# Swapping side chains on a minibinder for a plasmid stabilization protein

The target is a bacterial plasmid stabilization protein.

Target sequence: MGAYEVGFGSAAVEKNFAKELSRLDRCALLRIKEAIASLGDEPRPKGKKMKALRPPIRVFAFLAQYRIRVGDYRILYDVDDEHRRVVLLALRRRSEKTYR

Starting binder sequence: QPPPSGGYNLANPRYRRDVRRRYRRALREAERRGAAAGEEGEERVRSLRALLLFLELYAEHAQ

Predicted complex (target, then binder):
């Protein structure tokens, strides 16, 4: 069983991700970090925290097909099974706007 | 839009070291500009510090 690689989709994604990270307290930051690391072991976790997005959400030139909830935040991401890669796309505060 | 970052892997210590070096350099540049760069500049300093902290925490738990 191989772990999935986890990384940011682009420099623009990374910059926006960093901006949201700067708004987190230490407890939330640790929870976000653990959630991201766990995606490397299982990119489609079971349970209520994970949702396949229908339709996918566009982030720059990417389509986020999944999200996981972590406290007051959610992580939008895609999975590239051919290359065994989790592509991080956005960190957003939980809001009804993105789901509509 | 920049090309995809196909080689990025947060679990890879070499990748983390290279990215941290890049962000430390960027942070030094952003701090040098300081308040002269306005609110956007201050936001960038905070963002870079947060990303560096995140990468350090990731390294502690990436076993």
């Amino acid at each position: 069983m191989g772990a999935y690689e986890v990384g940011f989709g682009s420099a623009a994604v990374e910059k926006n991700f960093a901006k949201e990270l700067s708004r987190l307290d230490r407890c939330a930051l640790l929870r976000i970090k653990e959630a991201i690391a766990s995606l490397g072991d299982e990119p489609r976790p079971k349970g209520k925290k994970m949702k396949a997005l229908r339709p996918p959400i566009r982030v720059f030139a990417f389509l986020a097909q999944y999200r996981i909830r972590v406290g007051d935040y959610r992580i939008l991401y895609d999975v590239d099974d051919e290359h065994r890669r989790v592509v991080l796309l956005a960190l957003r505060r939980r809001s009804e706007k993105t789901y509509r | 839009q920049p090309p995809p970052s196909g080689g990025y892997n947060l679990a890879n210590p070499r990748y983390r070291r290279d990215v941290r070096r890049r962000y430390r350099r960027a942070l030094r540049e952003a701090e040098r500009r300081g308040a002269a760069a306005g609110e956007e500049g201050e936001e960038r300093v905070r963002s870079l510090r947060a990303l560096l902290l995140f990468l350090e925490l990731y390294a502690e738990h990436a076993q």

All structures and binding outcomes here are computed rather than measured, so they may be mistaken.

## Round 1: Y8V and L57W

The starting binder is the first incumbent, the design to beat. Its loop residue Y8 grazes the target from E5 to F8, while L57, on helix 2, rests against the target's L29 and L30. With Y8V and L57W together, does it still hold on as well?

No, it is predicted to hold on far less well, and both swaps are dropped. The variant has no reliable placement on the target. Valine may offer too little surface, or tryptophan too much bulk, but their effects cannot be separated.

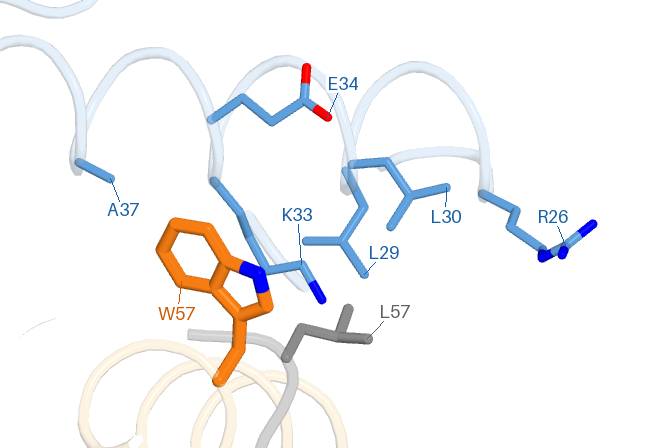
L57W near target residues L29, L30 and K33, with the old side chain in gray, the new one in orange and the target's residues in blue. Throughout, dashed lines are the polar contacts of just the one model drawn; a bond that most other predictions lack is treated as absent in the text.

## Round 2: Y58Q

The binder's Y58, on helix 2, lies against the target's K33, I36 and A37. What is the expected outcome of Y58Q?

Probably diminished binding, so tyrosine stays. Where this variant would sit is uncertain. A broad ring plausibly covers these nonpolar side chains and the lysine's carbon stem better than a flexible, polar glutamine can.

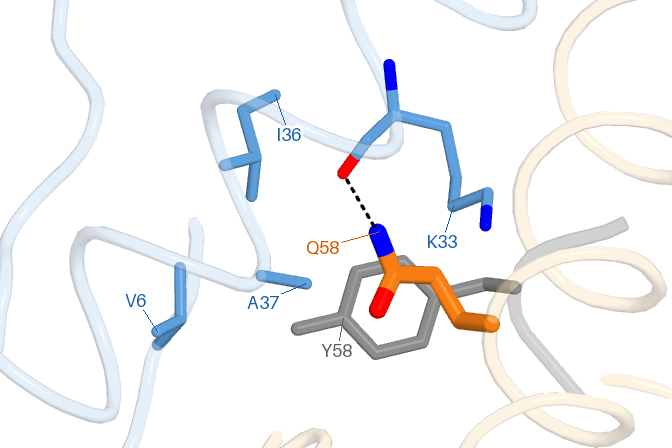
Y58Q with the target's V6, K33, I36 and A37.

## Round 3: L53F

Also on helix 2, L53 touches the target's L29. Is binding lost with L53F?

Yes, predicted binding declines, and leucine is kept. Phenylalanine still meets L29, and the binder's Y8 settles against the target's G7 and F8. These contacts do not explain the decline, though the rigid ring may fit less comfortably than leucine.

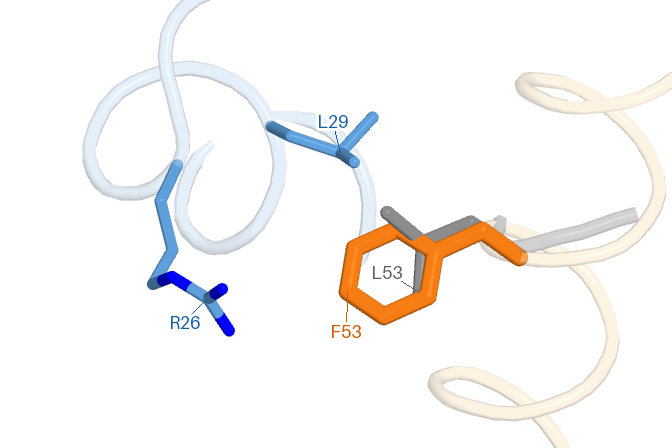
L53F beside the target's R26 and L29.

## Round 4: G6N

G6, in the binder's opening loop, only brushes the target's R85. Does G6N favor or disfavor binding?

It is predicted to do neither, and the incumbent stands. Asparagine finds no lasting partner. Elsewhere, the binder's Y8, L57 and H61 pick up contacts with the target's F8, K33 and A37, respectively, without evident benefit.

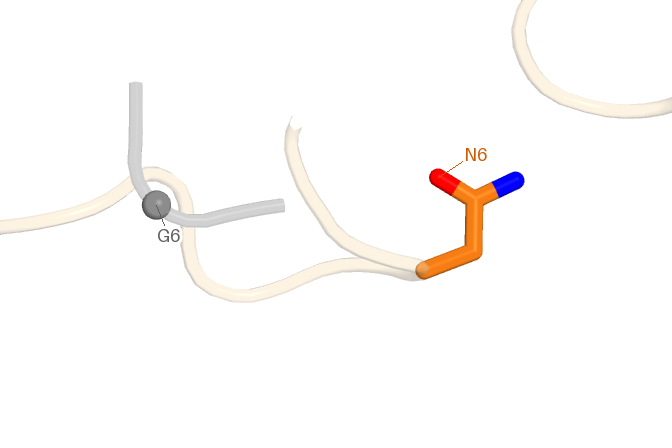
G6N, with the old binder laid onto the new pose and no target residue near enough to draw.

## Round 5: R24E

R24 sits on the binder's helix 1 and makes no consistent contact with the target. Does the charge-reversed R24E variant hold on as well as before?

Yes, and the prediction is that it holds on better, so R24E joins the incumbent. Glutamate does not engage the target either. However, the binder's Y8 gains a backbone hydrogen bond with the target's G7, and L57 reaches the target's K33. The binder's H61 trades its hydrogen bond to K33 for contact with the target's A37.

The benefit is probably indirect. Helix 1 is crowded with arginines, including R20, R21 and R28, and a negative charge among them could ease repulsion and steady the helix.

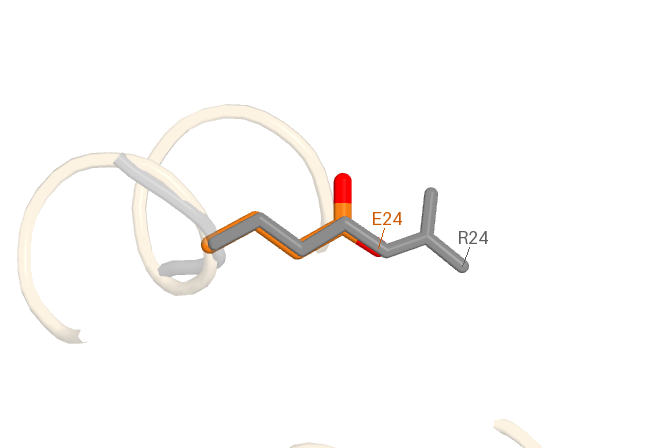
R24E, with no target residue close enough to show.

## Round 6: L10K

The binder's loop residue L10 leans on V6, in a target strand, and their backbones share a hydrogen bond. What should we expect from L10K?

Probably much weaker binding, and the swap is discarded. No dependable bound arrangement emerges. Lysine has the same backbone groups, so the likely trouble is its charged tip, which is costly to pull out of water onto a greasy surface.

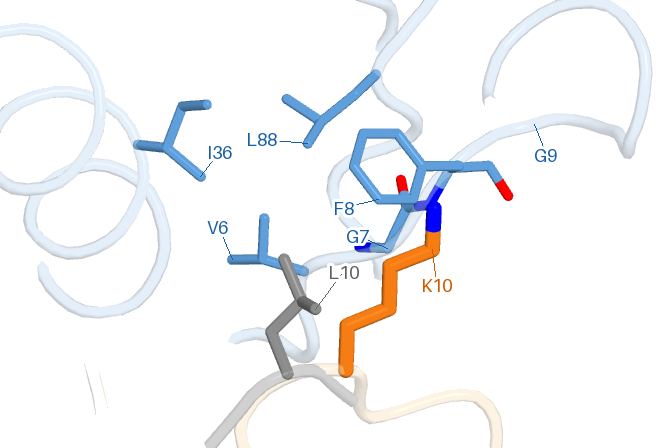
L10K laid onto the earlier design's pose, near the target's V6, F8, I36 and L88.

## Round 7: N12S and S47I

The binder's N12 is a loop residue with no regular target partner, while S47, on helix 2, touches the target's A18. Is binding lost when N12S and S47I arrive together?

No, there is a large predicted gain, and both swaps are carried forward. S12 remains unengaged, but I47 lies against the target's A18 and K19. The binder's Y8 moves its backbone hydrogen bond from the target's G7 to F8 and also meets A11 and E14, while the binder's Y23 lets go of E14.

Isoleucine plausibly covers the alanine and the lysine's stem better than a small, polar serine. Yet N12S could be reshaping the loop around Y8, so the credit belongs to the pair.

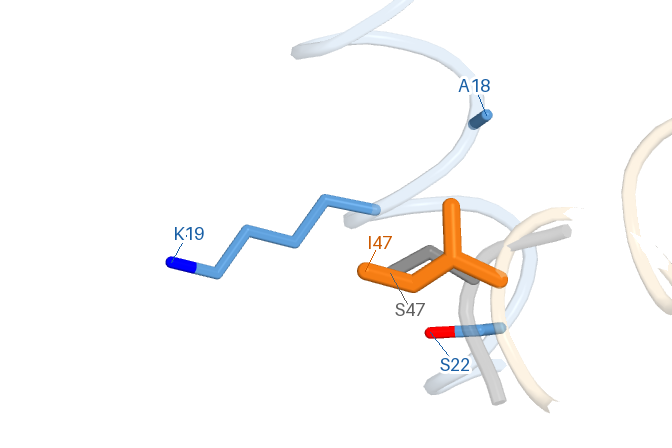
S47I with the target's A18, K19 and S22.

## Round 8: L10F

In the incumbent, L10 touches the target's V6 and F8 and retains its backbone bond to V6. Does L10F favor or disfavor binding?

It strongly disfavors predicted binding, so leucine remains. Phenylalanine keeps those contacts and adds the target's G7, I36 and L88, while the binder's Y8 and Y23 regain hydrogen bonds to the target's G7 and E14, respectively. But the binder's Y15 loses its hold on the target's F8 and E14. The larger ring may crowd out a valuable neighbor, a reminder that a residue can touch more of the target while the design gets worse.

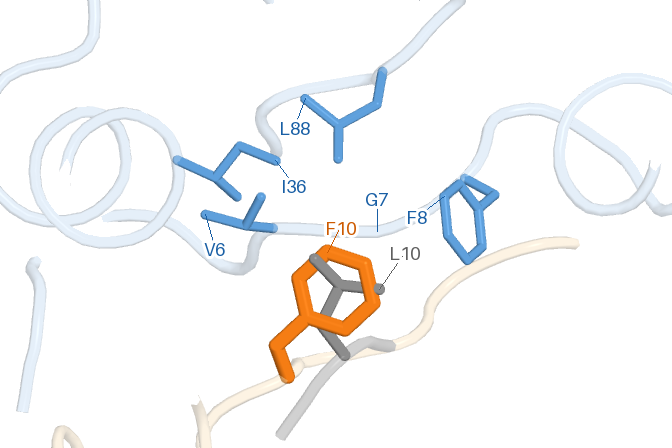
L10F among the target's V6, G7, F8, I36 and L88.

## Round 9: F54L

F54 projects from the binder's helix 2 into a patch formed by the target's L21, L29, K33 and I36. Does the F54L variant keep as good a grip?

No, its computed grip is far poorer, and F54 stays. The variant cannot be placed on the target with confidence. Leucine is hydrophobic too, which suggests that this patch needs the reach and flat shape of the ring.

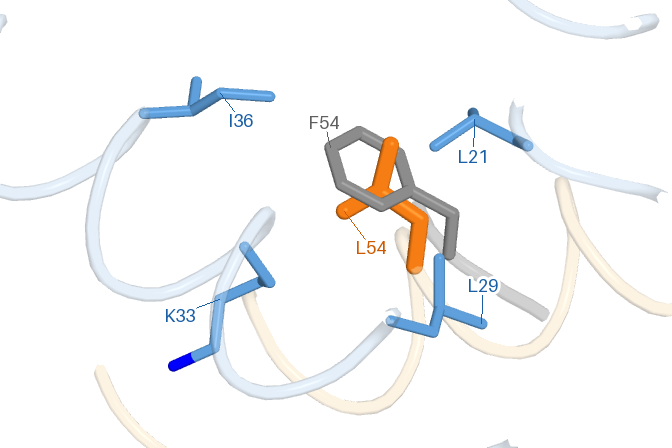
F54L with the target's L21, L29, K33 and I36.

## Round 10: Y15F

On helix 1, the binder's Y15 nestles against the target's F8 and E14 and hydrogen bonds to the latter. What is the expected result of Y15F, which removes only the hydroxyl?

Probably a steep drop in binding, so tyrosine is retained. F15 has no stable contact, and the binder shifts. Its Y8 loses the backbone bond to the target's F8 and the contact with A11, and its L10 also comes away from F8. The binder's Y23 bonds to E14, apparently without compensating. The hydroxyl of Y15 likely anchors an arrangement on which the neighboring loop depends.

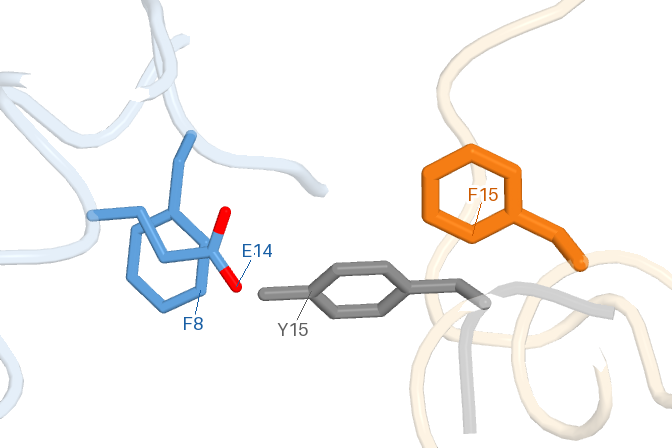
Y15F beside the target's F8 and E14.

## Round 11: G41L

G41 lies in the binder's helix 2, with no persistent target contact. Does G41L cost any binding?

No, predicted binding improves, and the incumbent takes on G41L. Leucine has no steady partner on the target either, but the binder's Y8 gains a hydrogen bond to the backbone of the target's A11. Glycine tends to loosen helices and leucine to support them, so a firmer helix 2 is a reasonable explanation.

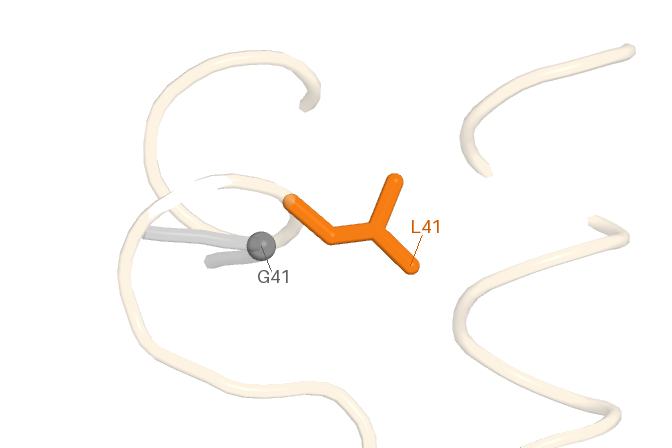
G41L, with no target residue within drawing distance.

## Round 12: N9S

The binder's N9, in the opening loop, rests against the target's E5. Does N9S help or hinder binding?

Neither, according to the prediction, and N9 stays. Serine keeps the contact and adds a hydrogen bond to E5. That bond may simply replace ones that both groups already make with water.

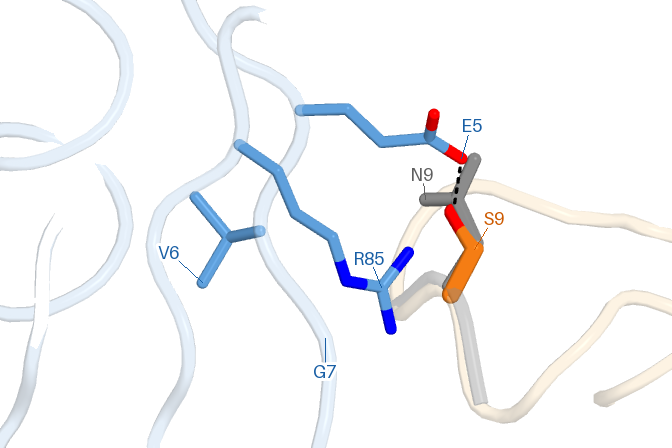
N9S near the target's E5, V6, G7 and R85.

## Round 13: N9S and L53Y

The incumbent's N9 touches the target's E5, and its L53, on helix 2, touches the target's L29. Does a variant with both N9S and L53Y hold on as well?

Yes, about as well in the prediction, and neither swap is adopted. S9 again bonds to E5, while Y53 keeps the L29 contact and hydrogen bonds to the target's R26. Since N9S alone is neutral, L53Y looks roughly neutral too. Its hydroxyl may offset the cost of a ring suggested by L53F, although that swap was made on an earlier incumbent.

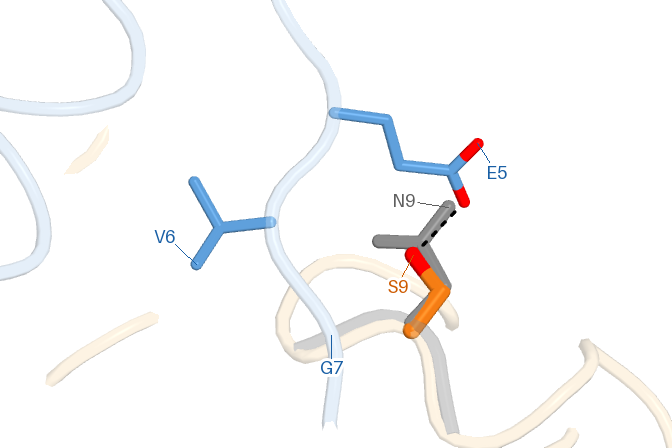
N9S with the target's E5, V6 and G7.

## Round 14: Q63A

Q63 ends the binder chain and has no settled contact with the target. What outcome is expected for Q63A?

Probably unchanged binding, so the incumbent carries on. Alanine is equally unattached, and trimming the side chain presumably removes nothing that the interface uses.

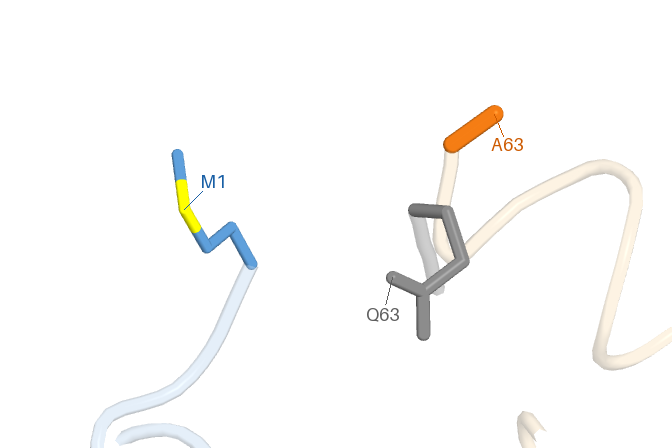
Q63A near the target's M1.

## Round 15: Q63M

Q63M puts a long, nonpolar side chain in place of that same unengaged glutamine. Is binding lost?

No, it is predicted to be preserved, though without a gain Q63 remains. Methionine forms no lasting contact, which suggests that extra greasy surface achieves little on a loose chain end.

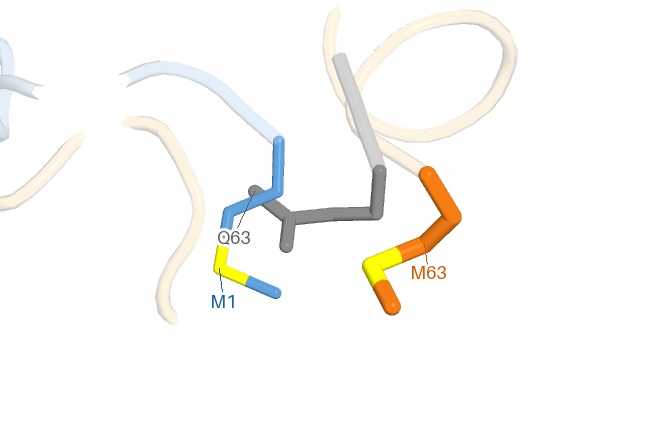
Q63M near the target's M1.

## Round 16: L57Y

On helix 2, the incumbent's L57 lies across the target's L29, L30 and K33. Does L57Y favor or disfavor binding?

As modelled, it does neither, and leucine is kept. Tyrosine preserves those contacts and adds a hydrogen bond to the target's R26. Pinning down a flexible, well-hydrated arginine may cost about as much as the bond returns.

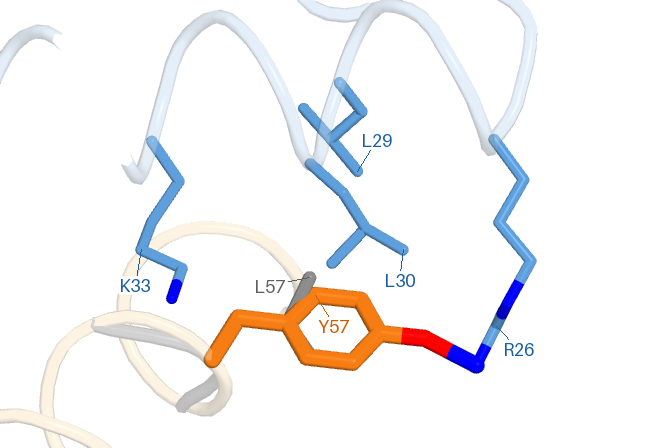
L57Y with the target's R26, L29, L30 and K33.

## Round 17: E43Y

The binder's E43, on helix 2, forms a salt bridge with the target's K19. Does the E43Y variant still hold on as well?

Yes, its expected hold is about the same, and the incumbent is unchanged. Tyrosine gives up the charge pairing and lies against K19 instead. Lysine offers both a charged tip and a carbon stem, so this may be an even trade.

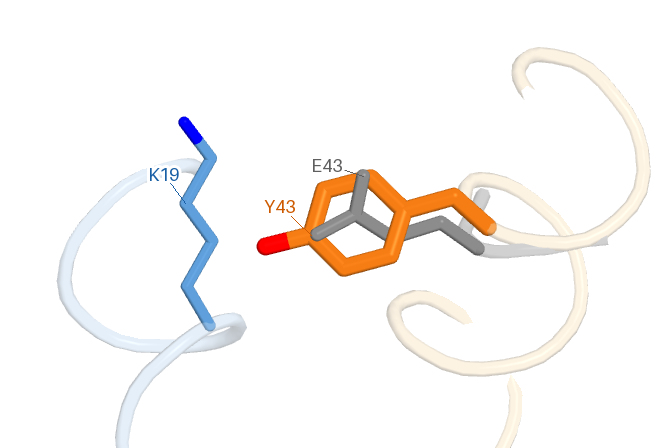
E43Y beside the target's K19.

## Round 18: R22F

From helix 1, the binder's R22 makes a salt bridge to the target's E14. What is R22F expected to do to binding?

Probably very little, and arginine stays. The bridge disappears, and phenylalanine gains no regular contact in return. The pairing thus seems dispensable, perhaps because the binder's Y15 still supplies E14 with a hydrogen bond.

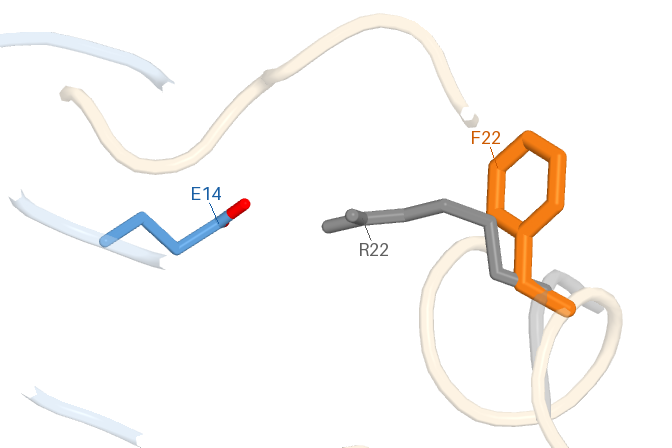
R22F with the target's E14.

## Round 19: L10M

Back in the loop, the binder's L10 sits against the target's V6 and F8, with a backbone bond to V6. Is binding lost with L10M?

No, predicted binding is preserved but not improved, so L10 stays. Methionine maintains these interactions and also reaches the target's G7. Uncharged and flexible, it probably avoids both the burial penalty of lysine and the rigid bulk of phenylalanine.

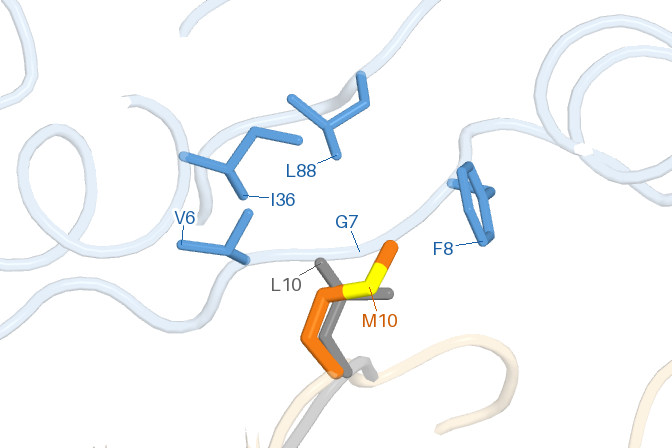
L10M among the target's V6, G7, F8, I36 and L88.

## The best design

The best design is the incumbent from round 11, carrying N12S, R24E, G41L and S47I. It is predicted to bind far better than the start, and its interface is modelled with confidence.

Final binder sequence: QPPPSGGYNLASPRYRRDVRRRYERALREAERRGAAAGEELEERVRILRALLLFLELYAEHAQ

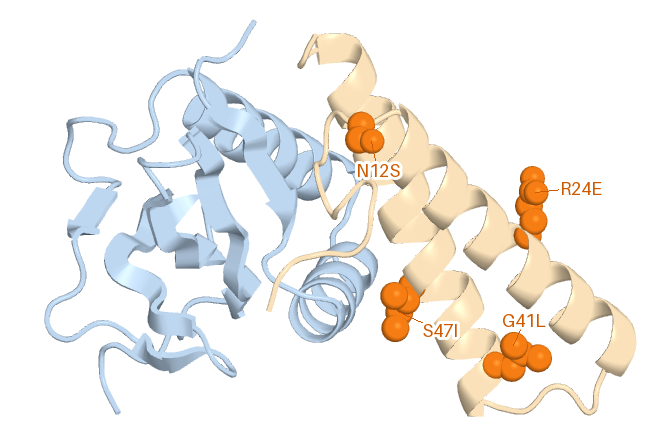
The whole final complex, with the target in pale blue, the binder in pale orange and side chains that differ from the start as orange spheres.

## What this target wants from a binder

The predictions favor a loop that pairs with the target's strand, with backbone bonds from the binder's Y8 and L10 to the target's F8 and V6. Binder position 10 suits leucine or methionine, whereas lysine and phenylalanine fare badly. Position 15 calls for tyrosine, with its hydroxyl directed at the target's E14.

Against the target's helices, they favor a largely hydrophobic face on helix 2. The binder's F54 and Y58 supply rings around the target's K33 and I36, and the smaller replacements tried there weaken predicted binding. The binder's I47 covers the target's A18 and K19, though its benefit is seen only alongside N12S. Leucine suffices at binder positions 53 and 57 and tyrosine appears tolerated, but phenylalanine at 53 is best avoided, as is the combination of Y8V and L57W.

Added hydrogen bonds to the target's E5 or R26 bring no clear predicted gain, and the salt bridge from either the binder's R22 or its E43 can be given up. Away from the interface, the predictions favor glutamate at binder position 24 and leucine at 41, probably because they steady the helices that hold the contact residues in place.